The starting design was an antibody Fv sitting across a mostly helical face of its target, an HTH cro/C1-type domain-containing protein from Rhizobiaceae.

Target: MTYMVYIDQYGQLEIMGQGARETILTPALCRAARGLLDWTQTDLAEKAAVSRSTIRDYEGRHHDIHRATEAQLRLAFEEGGVKFVEIEGTGTGLCLPTA

Starting design: VH: QVQLQQSGAELVKPGASVKLSCKASGYSLKDNIIYWVKQRPGQGLEWIGEIYFRFGVANFNEKFKSKATLTVDKSSSTAYMQLSSLTSEDSAVYYCTRRPIRGYWGQGTLVTVSA VL: DIQMTQSPASLSVSVGETVTITCRASENVSFYLAWYQQKQGKSPQLLVYAAEVLADGVPSRFSGSGSGTQYSLKINSLQSEDFGSYYCQHYYGSSSTFGGGTKLEIK

Predicted structure:
């Protein structure tokens, strides 16, 4: 895990971990979202403009991903219709719209 | 970057409606969210709303909720925006674009509302 | 609605200089931030999305950065073809707002 330190607007030292409170995606959620959309790793790579090897290594828990890469994956999933929902007391769920 | 193809310029009278189209050539919009954007002469960009092409579900800027209607036609891979009850304030170039990923923009459609 | 405040409104600079344009959001936009270039009479062209990802074909002298409510576009070694208008855009959640724009003129 990589941590970043920064000075906030009040001059305080803050610690910001990789994938801090804004990061929702995990390897398991990435696999689940692909499954929900019936996407291969190659499909996700094309749609997100991320290398297939990056996705493979991320889902296999060999490497963390940068926040920008996580955003690219989430953008692709969101375009496909996946919604990431926080369920209080439980965690993050996934759904598709039924139109 | 990918160029979306938009319908031609419109000259219309106040109170009328107009329907603009947006289509990708050689590319499917199936898994895209399409944005519509307004730009009046000499002014900045204004987001009108979005539509999930796959589901036909739309969300709007509050300012445009009663002005714009967004639809899709999956068989022709075409997105549409209808503008109703036109006034001179609606005279602008209207763009379609993909939600920001990889850069897909239309060439713009000029709408002129004139008595 | 999340408001986007873009600055400066205009710049006059020489070829070879470095330019930074900033956008401030009224709320956290969580890296859902894009930058565009628009030449007079043309459609906008995407430069950066997801705050820091260069769009296809964009020269590496362009870079995006920022987090939370503050984001920047940097242009290193400005070229004559870089003049025009620049816009930021948030697209967090199911809404979007553009910044007011920055007109970049070559001195």
């Amino acid at each position: 895990m990589t941590y970043m330190v920064y000075i906030d607007q009040y001059g305080q030292l803050e610690i910001m971990g990789q994938g801090a409170r804004e990061t929702i995606l995990t390897p398991a959620l990435c696999r689940a979202a692909r499954g929900l959309l019936d996407w291969t790793q190659t499909d996700l790579a094309e749609k997100a403009a991320v290398s297939r090897s990056t996705i493979r290594d991320y889902e296999g828990r060999h490497h963390d991903i940068h926040r920008a890469t996580e955003a690219q994956l989430r953008l692709a999933f969101e375009e496909g219709g996946v919604k990431f929902v926080e369920i209080e007391g439980t965690g993050t769920g996934l759904c598709l719209p039924t139109a | 970057q990918v160029q979306l193809q938009q319908s031609g310029a419109e000259l219309v009278k106040p109170g009328a409606s107009v329907k603009l189209s947006c289509k990708a050539s050689g590319y499917s919009l199936k898994d895209n969210i399409i944005y519509w954007v307004k730009q009046r002469p000499g002014q900045g960009l204004e987001w009108i709303g979005e539509i999930y092409f796959r589901f036909g579900v739309a969300n709007f800027n509050e300012k445009f909720k009663s002005k714009a209607t967004l639809t899709v036609d999956k068989s022709s891979s075409t997105a549409y925006m209808q503008l109703s009850s036109l006034t001179s304030e609606d005279s602008a170039v209207y763009y379609c674009t993909r939600r920001p990923i990889r850069g897909y923009w239309g060439q713009g459609t000029l709408v002129t509302v004139s008595a | 609605d999340i408001q986007m405040t873009q600055s400066p409104a205009s710049l006059s600079v020489s070829v070879g200089e470095t330019v930074t344009i900033t956008c401030r959001a009224s709320e956290n936009v969580s890296f859902y931030l894009a930058w565009y270039q628009q030449k007079q009479g043309k459609s906008p062209q995407l430069l950066v999305y997801a705050a820091e990802v260069l769009a296809d074909g964009v020269p590496s002298r362009f870079s995006g950065s920022g987090s939370g409510t503050q984001y920047s576009l940097k242009i290193n070694s400005l070229q004559s073809e870089d003049f025009g208008s620049y816009y930021c855009q948030h697209y967090y959640g199911s809404s979007s707002t553009f910044g007011g724009g920055t007109k970049l003129e070559i001195k």

Binder residues are marked HC (heavy chain) or LC (light chain), unmarked residues are the target's, and numbering is sequential along each chain. The HC loops met Lys47, Glu78 and Glu79 with salt bridges and reached out to Pro97. The LC covered Glu22, Arg67 and Gln72, and both chains converged on Leu75. All structures and effects here came from computation, not from experiment. Each round modified the template, meaning the best design up to that point.

Round 1 put leucine in place of HC Phe55, which rested against Pro97. Computed binding went down sharply, and no reliable pose emerged. Aromatic rings stack well on proline, which leucine probably could not imitate.

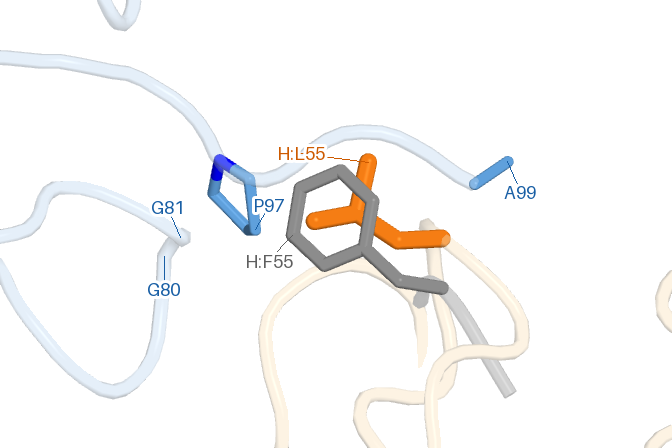
Leucine (orange) in place of HC Phe55 (gray), with target Gly80, Gly81, Pro97 and Ala99 in blue. The close-ups each come from a single predicted structure, whose polar contacts are dashed; the description keeps to bonds found in a majority of the models.

Round 2 tried phenylalanine in place of HC Ile33, which lay against Glu79 and gave it a backbone hydrogen bond. The variant was far inferior by the score and could not be placed with confidence. The ring may have crowded Glu79 away from the backbone.

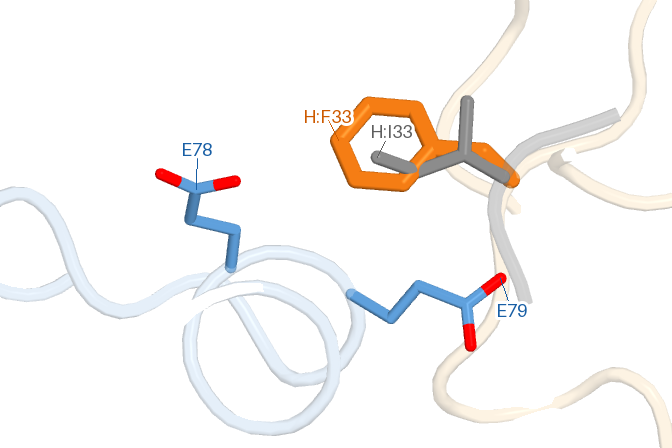
Phenylalanine in place of HC Ile33, overlaid on the template's pose by Glu78 and Glu79.

Round 3 introduced isoleucine in place of LC Tyr92, which had no consistent target contact. This was predicted to be advantageous and became the template. The isoleucine only grazed Ala20, so the contacts hardly explain the gain.

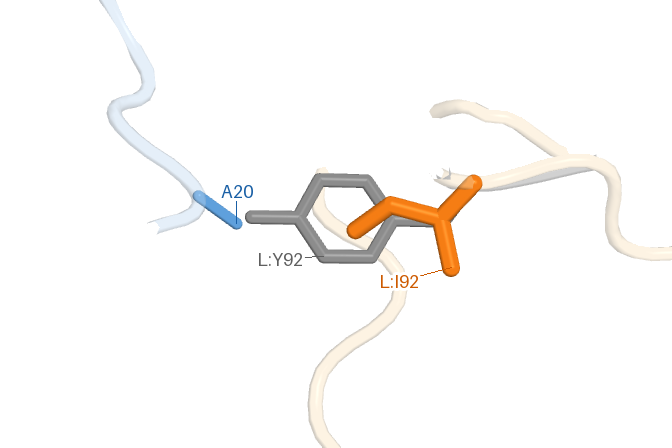
Isoleucine in place of LC Tyr92, near Ala20.

Round 4 combined arginine in place of HC Ile101 with methionine in place of LC Tyr49; both old residues touched Leu75. Computed binding stayed about level, and the template was kept. Both new residues still met Leu75, and the arginine added contact with Ala76, a salt bridge to Glu79 and a hydrogen bond to the Lys47 backbone. However, HC Asn32 and HC Ile33 lost their hydrogen bonds to Glu79, perhaps cancelling those gains.

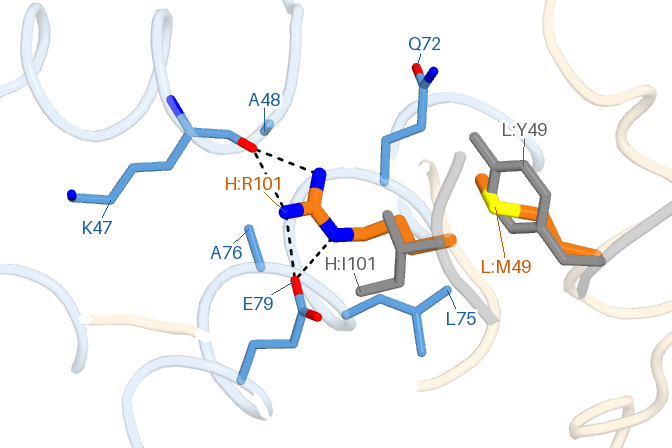
Arginine in place of HC Ile101 and methionine in place of LC Tyr49, with the template overlaid on the new pose near Lys47, Leu75 and Glu79.

Round 5 put tyrosine in place of HC Arg99, the salt-bridge partner of Glu78. It was predicted to be severely damaging, with no dependable pose. Losing the charge pair may have mattered in this template, though the cause remained uncertain.

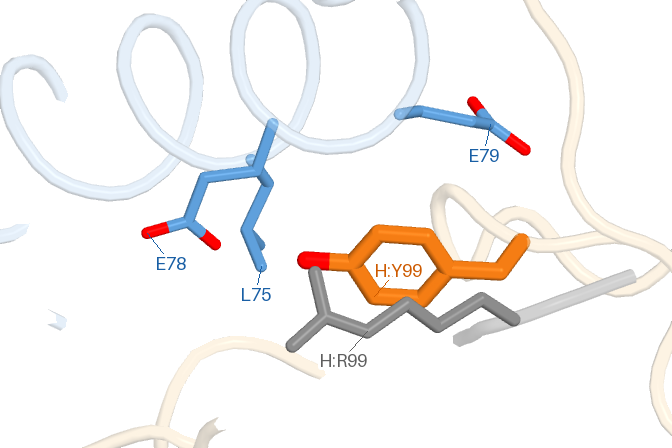
Tyrosine in place of HC Arg99, overlaid on the template's pose by Leu75, Glu78 and Glu79.

Round 6 tested leucine in place of HC Asp31, which leaned on Trp39 and formed a salt bridge with Lys47. Computed binding fell steeply, and the pose became uncertain. A hydrocarbon side chain presumably left the lysine's charge without a partner.

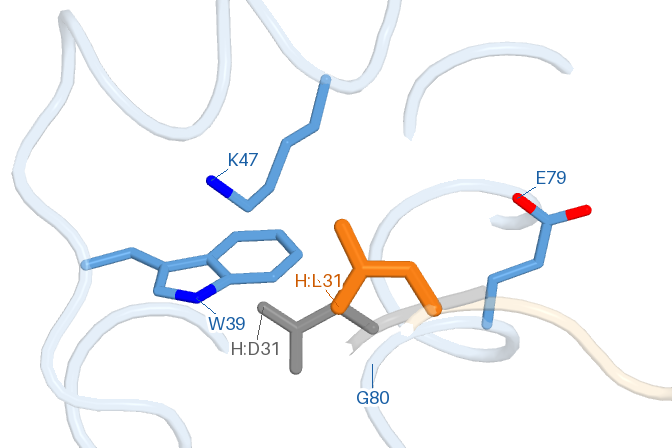
Leucine in place of HC Asp31, near Trp39 and Lys47.

Round 7 brought arginine in place of LC Glu52, which paired with Arg67 and touched Ala68. The result was much inferior by the score and lacked a convincing pose. Repulsion between the two arginines was the likely cause.

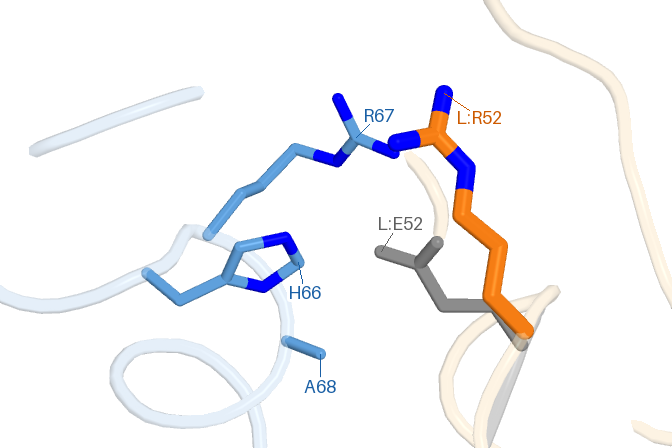
Arginine in place of LC Glu52, overlaid on the template's pose by His66, Arg67 and Ala68.

Round 8 tried leucine in place of HC Ile33, the neighbour of Glu79. It was predicted to be tolerated, without displacing the template. Leucine preserved both the packing and the backbone hydrogen bond, suggesting that an aliphatic side chain of the same size suffices.

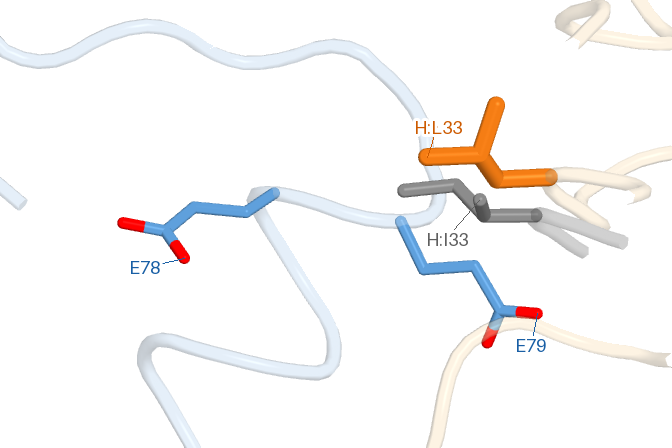
Leucine in place of HC Ile33, beside Glu78 and Glu79.

Round 9 put alanine in place of LC Ser94, which made no lasting contact with the target. Computed binding was essentially unchanged, and the template stood. Alanine did not engage the target either, which probably explains the indifference.

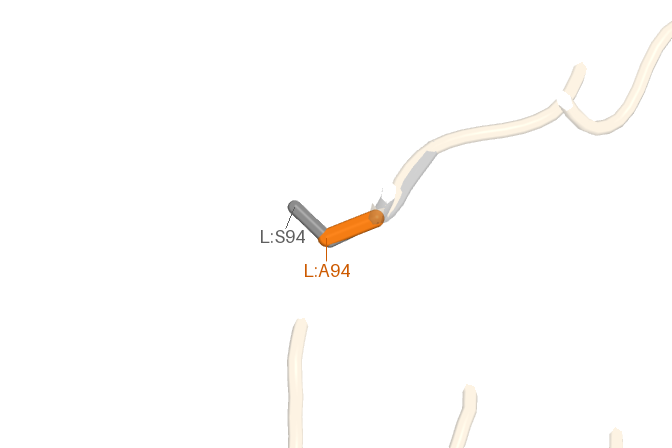
Alanine in place of LC Ser94, with the template overlaid on the new pose and no target residue close enough to draw.

Round 10 tested histidine in place of HC Ile33, again at the Glu79 contact. This was predicted to be highly damaging and gave no trustworthy pose. With two rings rejected and leucine accepted, the position appeared to need an aliphatic shape.

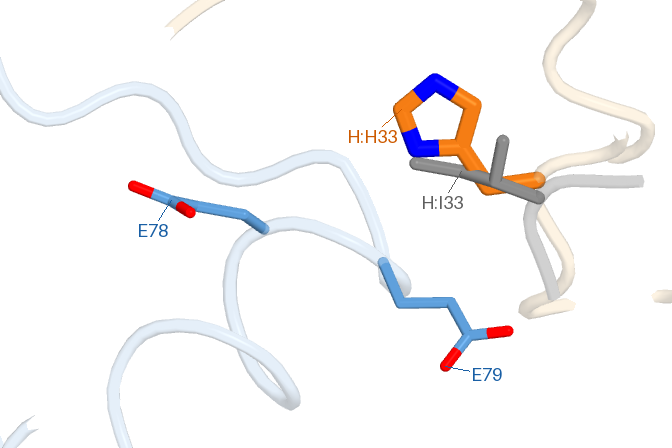
Histidine in place of HC Ile33, beside Glu78 and Glu79.

Round 11 introduced phenylalanine in place of LC Tyr91, which sat against Leu75. Computed binding went up, and the substitution joined the template. The ring still met Leu75, while LC Phe31 traded Arg67 for Ala71, Arg74 and Leu75. Removing the hydroxyl may have let the aromatic side chains settle better around this hydrophobic patch.

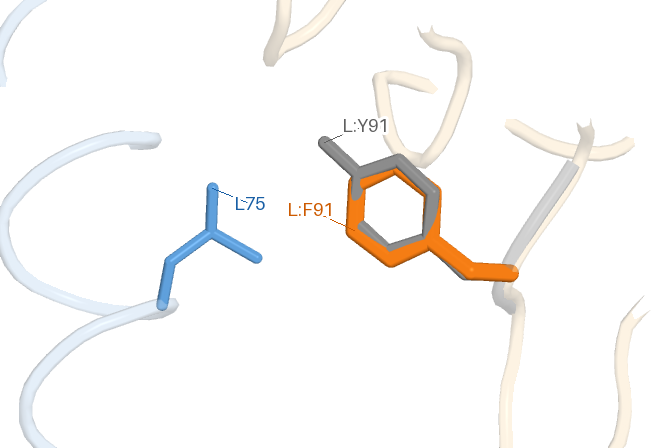
Phenylalanine in place of LC Tyr91, next to Leu75.

Round 12 tried proline in place of LC Gly93, which only brushed Met1. The variant was about equal by the score and was not kept. Proline lightly touched Glu78, and a few contacts changed elsewhere, so the loop seemed to accept stiffening without profiting from it.

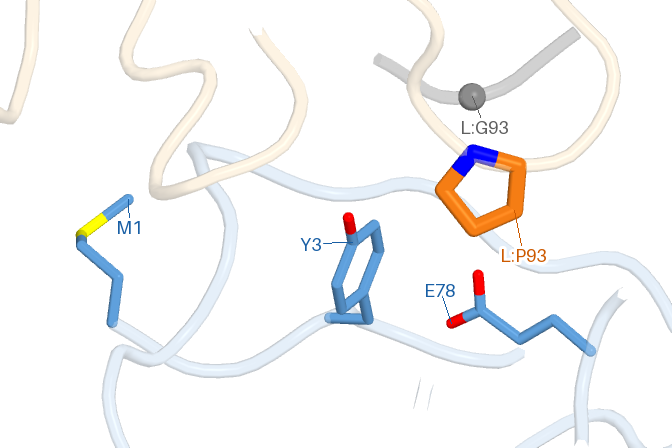
Proline in place of LC Gly93, near Met1, Tyr3 and Glu78.

Round 13 paired alanine in place of HC Phe55, the Pro97 contact, with tryptophan in place of HC Pro100, which scarcely reached Leu75. Computed binding dropped heavily. The pose shifted, with tryptophan lying on Leu75 and Glu79, alanine just grazing Ala99, and HC Arg98 losing its salt bridge to Glu79. The missing ring, the added bulk or both could have been responsible.

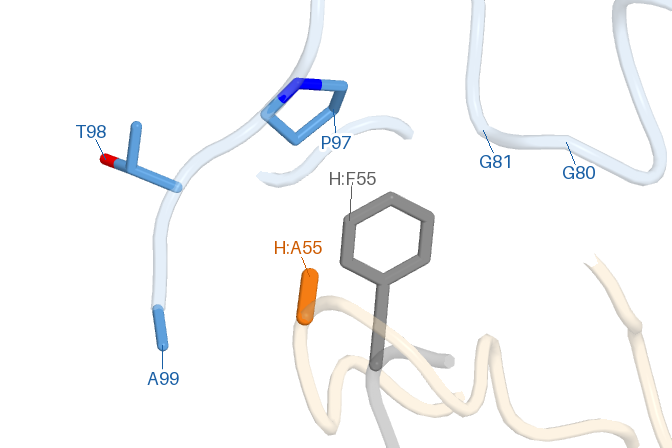
Alanine in place of HC Phe55, near Gly81, Pro97 and Ala99.

Round 14 put tyrosine in place of both HC Arg99 and HC Arg102. The former had a salt bridge to Glu78; the latter had one to Glu46, hydrogen-bonded to that residue's backbone and touched Ala49. The pair was superior by the score and was carried forward. HC Tyr99 lay across Leu75 and Glu79, HC Tyr102 retained the backbone bond and the Ala49 contact, and HC Arg54 gained a hold on Leu37.

Added packing may have outweighed the lost salt bridges. Yet HC Tyr99 alone had fared very badly in round 5, so its effect apparently depended on context. That context now included LC Phe91 as well as HC Tyr102, and neither tyrosine can be credited separately.

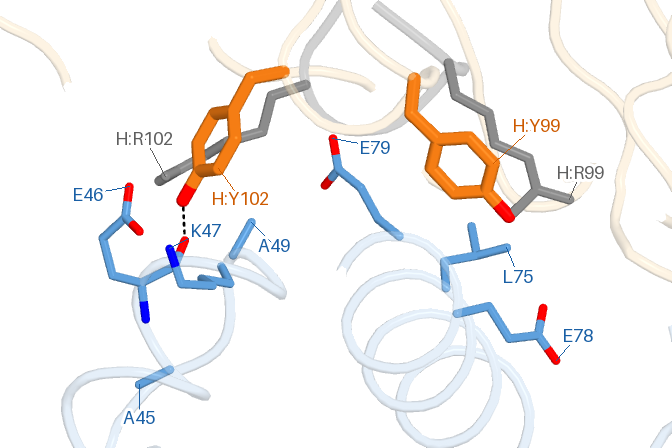
Tyrosines in place of HC Arg99 and HC Arg102, with Glu46, Ala49, Leu75, Glu78 and Glu79.

Round 15 tested aspartate in place of LC Phe91, which contacted Leu75. It was predicted to be very damaging, leaving no credible pose. Burying a charge against leucine was probably too costly at a site that had accepted two aromatic residues.

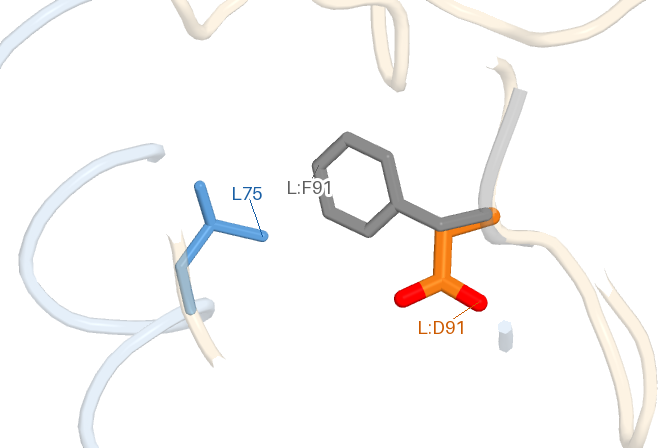
Aspartate in place of LC Phe91, overlaid on the template's pose by Leu75.

Round 16 brought leucine in place of HC Val57, which skimmed Pro97, Thr98 and Ala99. Computed binding held roughly steady, so valine stayed. Leucine settled against Pro97, but HC Arg54 lost Leu37 and HC Phe55 lost Leu96, possibly an even trade.

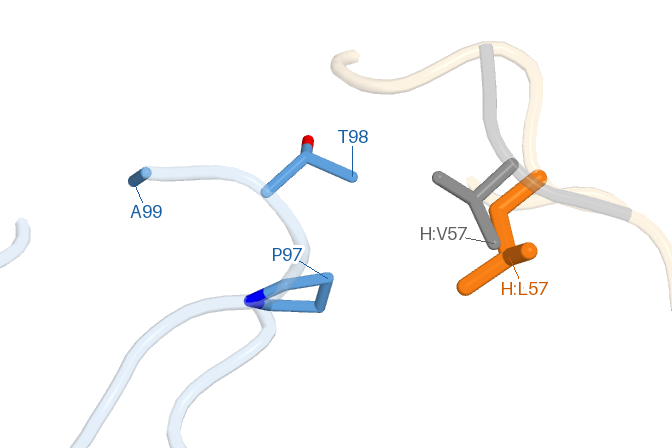
Leucine in place of HC Val57, near Pro97, Thr98 and Ala99.

Round 17 tried glutamate in place of HC Asp31, which hydrogen-bonded to Trp39 and paired with Lys47. The variant was inferior by the score. Glutamate kept those interactions, but the HC contacts with Leu37 and Leu96 disappeared. Its extra length may have nudged the neighbouring loop away.

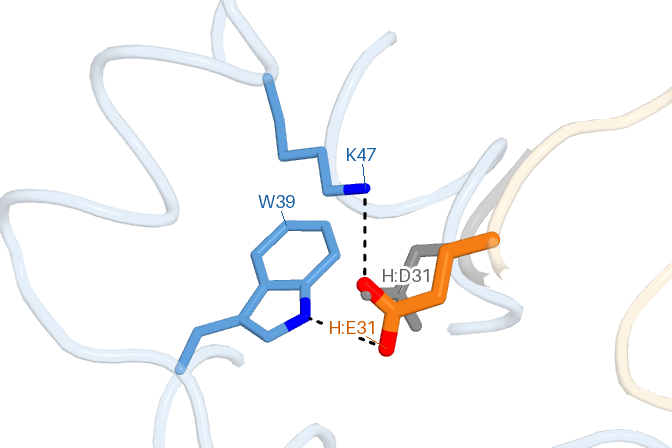
Glutamate in place of HC Asp31, beside Trp39 and Lys47.

Round 18 put glycine in place of HC Tyr99, which covered Leu75 and Glu79. Computed binding went far down. Glycine hardly reached Glu79, and despite some new contacts elsewhere, HC Asp31 lost its salt bridge to Lys47. Removing the side chain likely left a gap and loosened the loop.

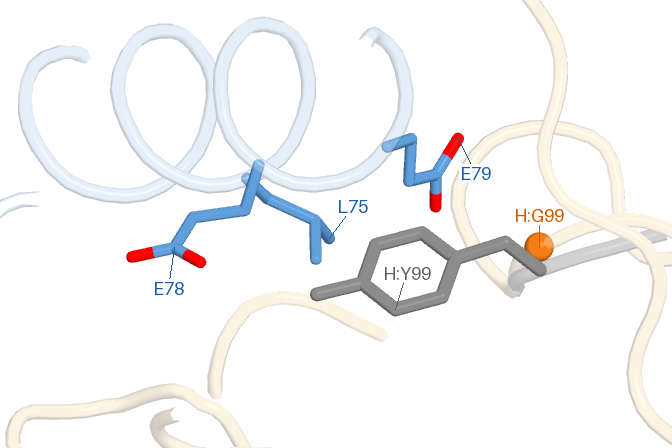
Glycine in place of HC Tyr99, near Leu75, Glu78 and Glu79.

The best design overall was the one from round 14, carrying LC Phe91, LC Ile92, HC Tyr99 and HC Tyr102. It was far superior to the start by the score, and its interface was predicted with confidence.

Final design: VH: QVQLQQSGAELVKPGASVKLSCKASGYSLKDNIIYWVKQRPGQGLEWIGEIYFRFGVANFNEKFKSKATLTVDKSSSTAYMQLSSLTSEDSAVYYCTRYPIYGYWGQGTLVTVSA VL: DIQMTQSPASLSVSVGETVTITCRASENVSFYLAWYQQKQGKSPQLLVYAAEVLADGVPSRFSGSGSGTQYSLKINSLQSEDFGSYYCQHFIGSSSTFGGGTKLEIK

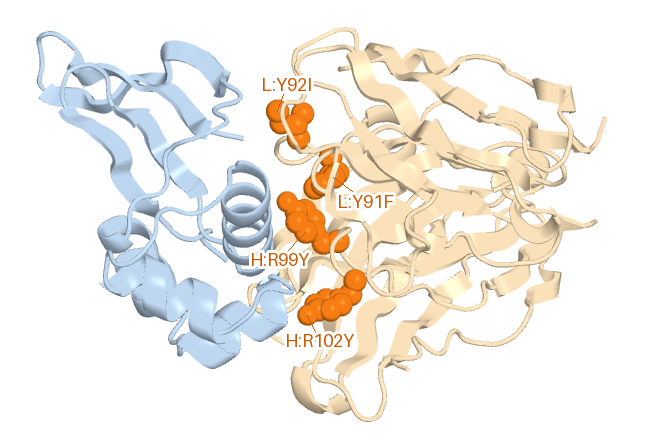
The whole final complex, with the target pale blue, the binder pale orange and the side chains that differ from the start as orange spheres.

The predictions favored a binder that surrounds Leu75 with hydrophobic side chains and gives Glu79 polar partners. Around Leu75 these included LC Phe31, LC Tyr32, HC Ile101 and LC Phe91, the last preferred over tyrosine. HC Tyr99 joined them, but was favorable only in a design that also carried HC Tyr102 and LC Phe91. Glu79 was held by HC Asn32, HC Arg98 and the backbone of HC Ile33, where leucine also served. At the edges, the predictions favored a short acid at HC 31 for Lys47, an acid at LC 52 for Arg67, an aromatic ring at HC 55 for Pro97, and isoleucine over tyrosine at LC 92. They argued against rings at HC 33, leucine or glutamate at HC 31, leucine at HC 55, charge reversal at LC 52, an acid at LC 91 and glycine at HC 99.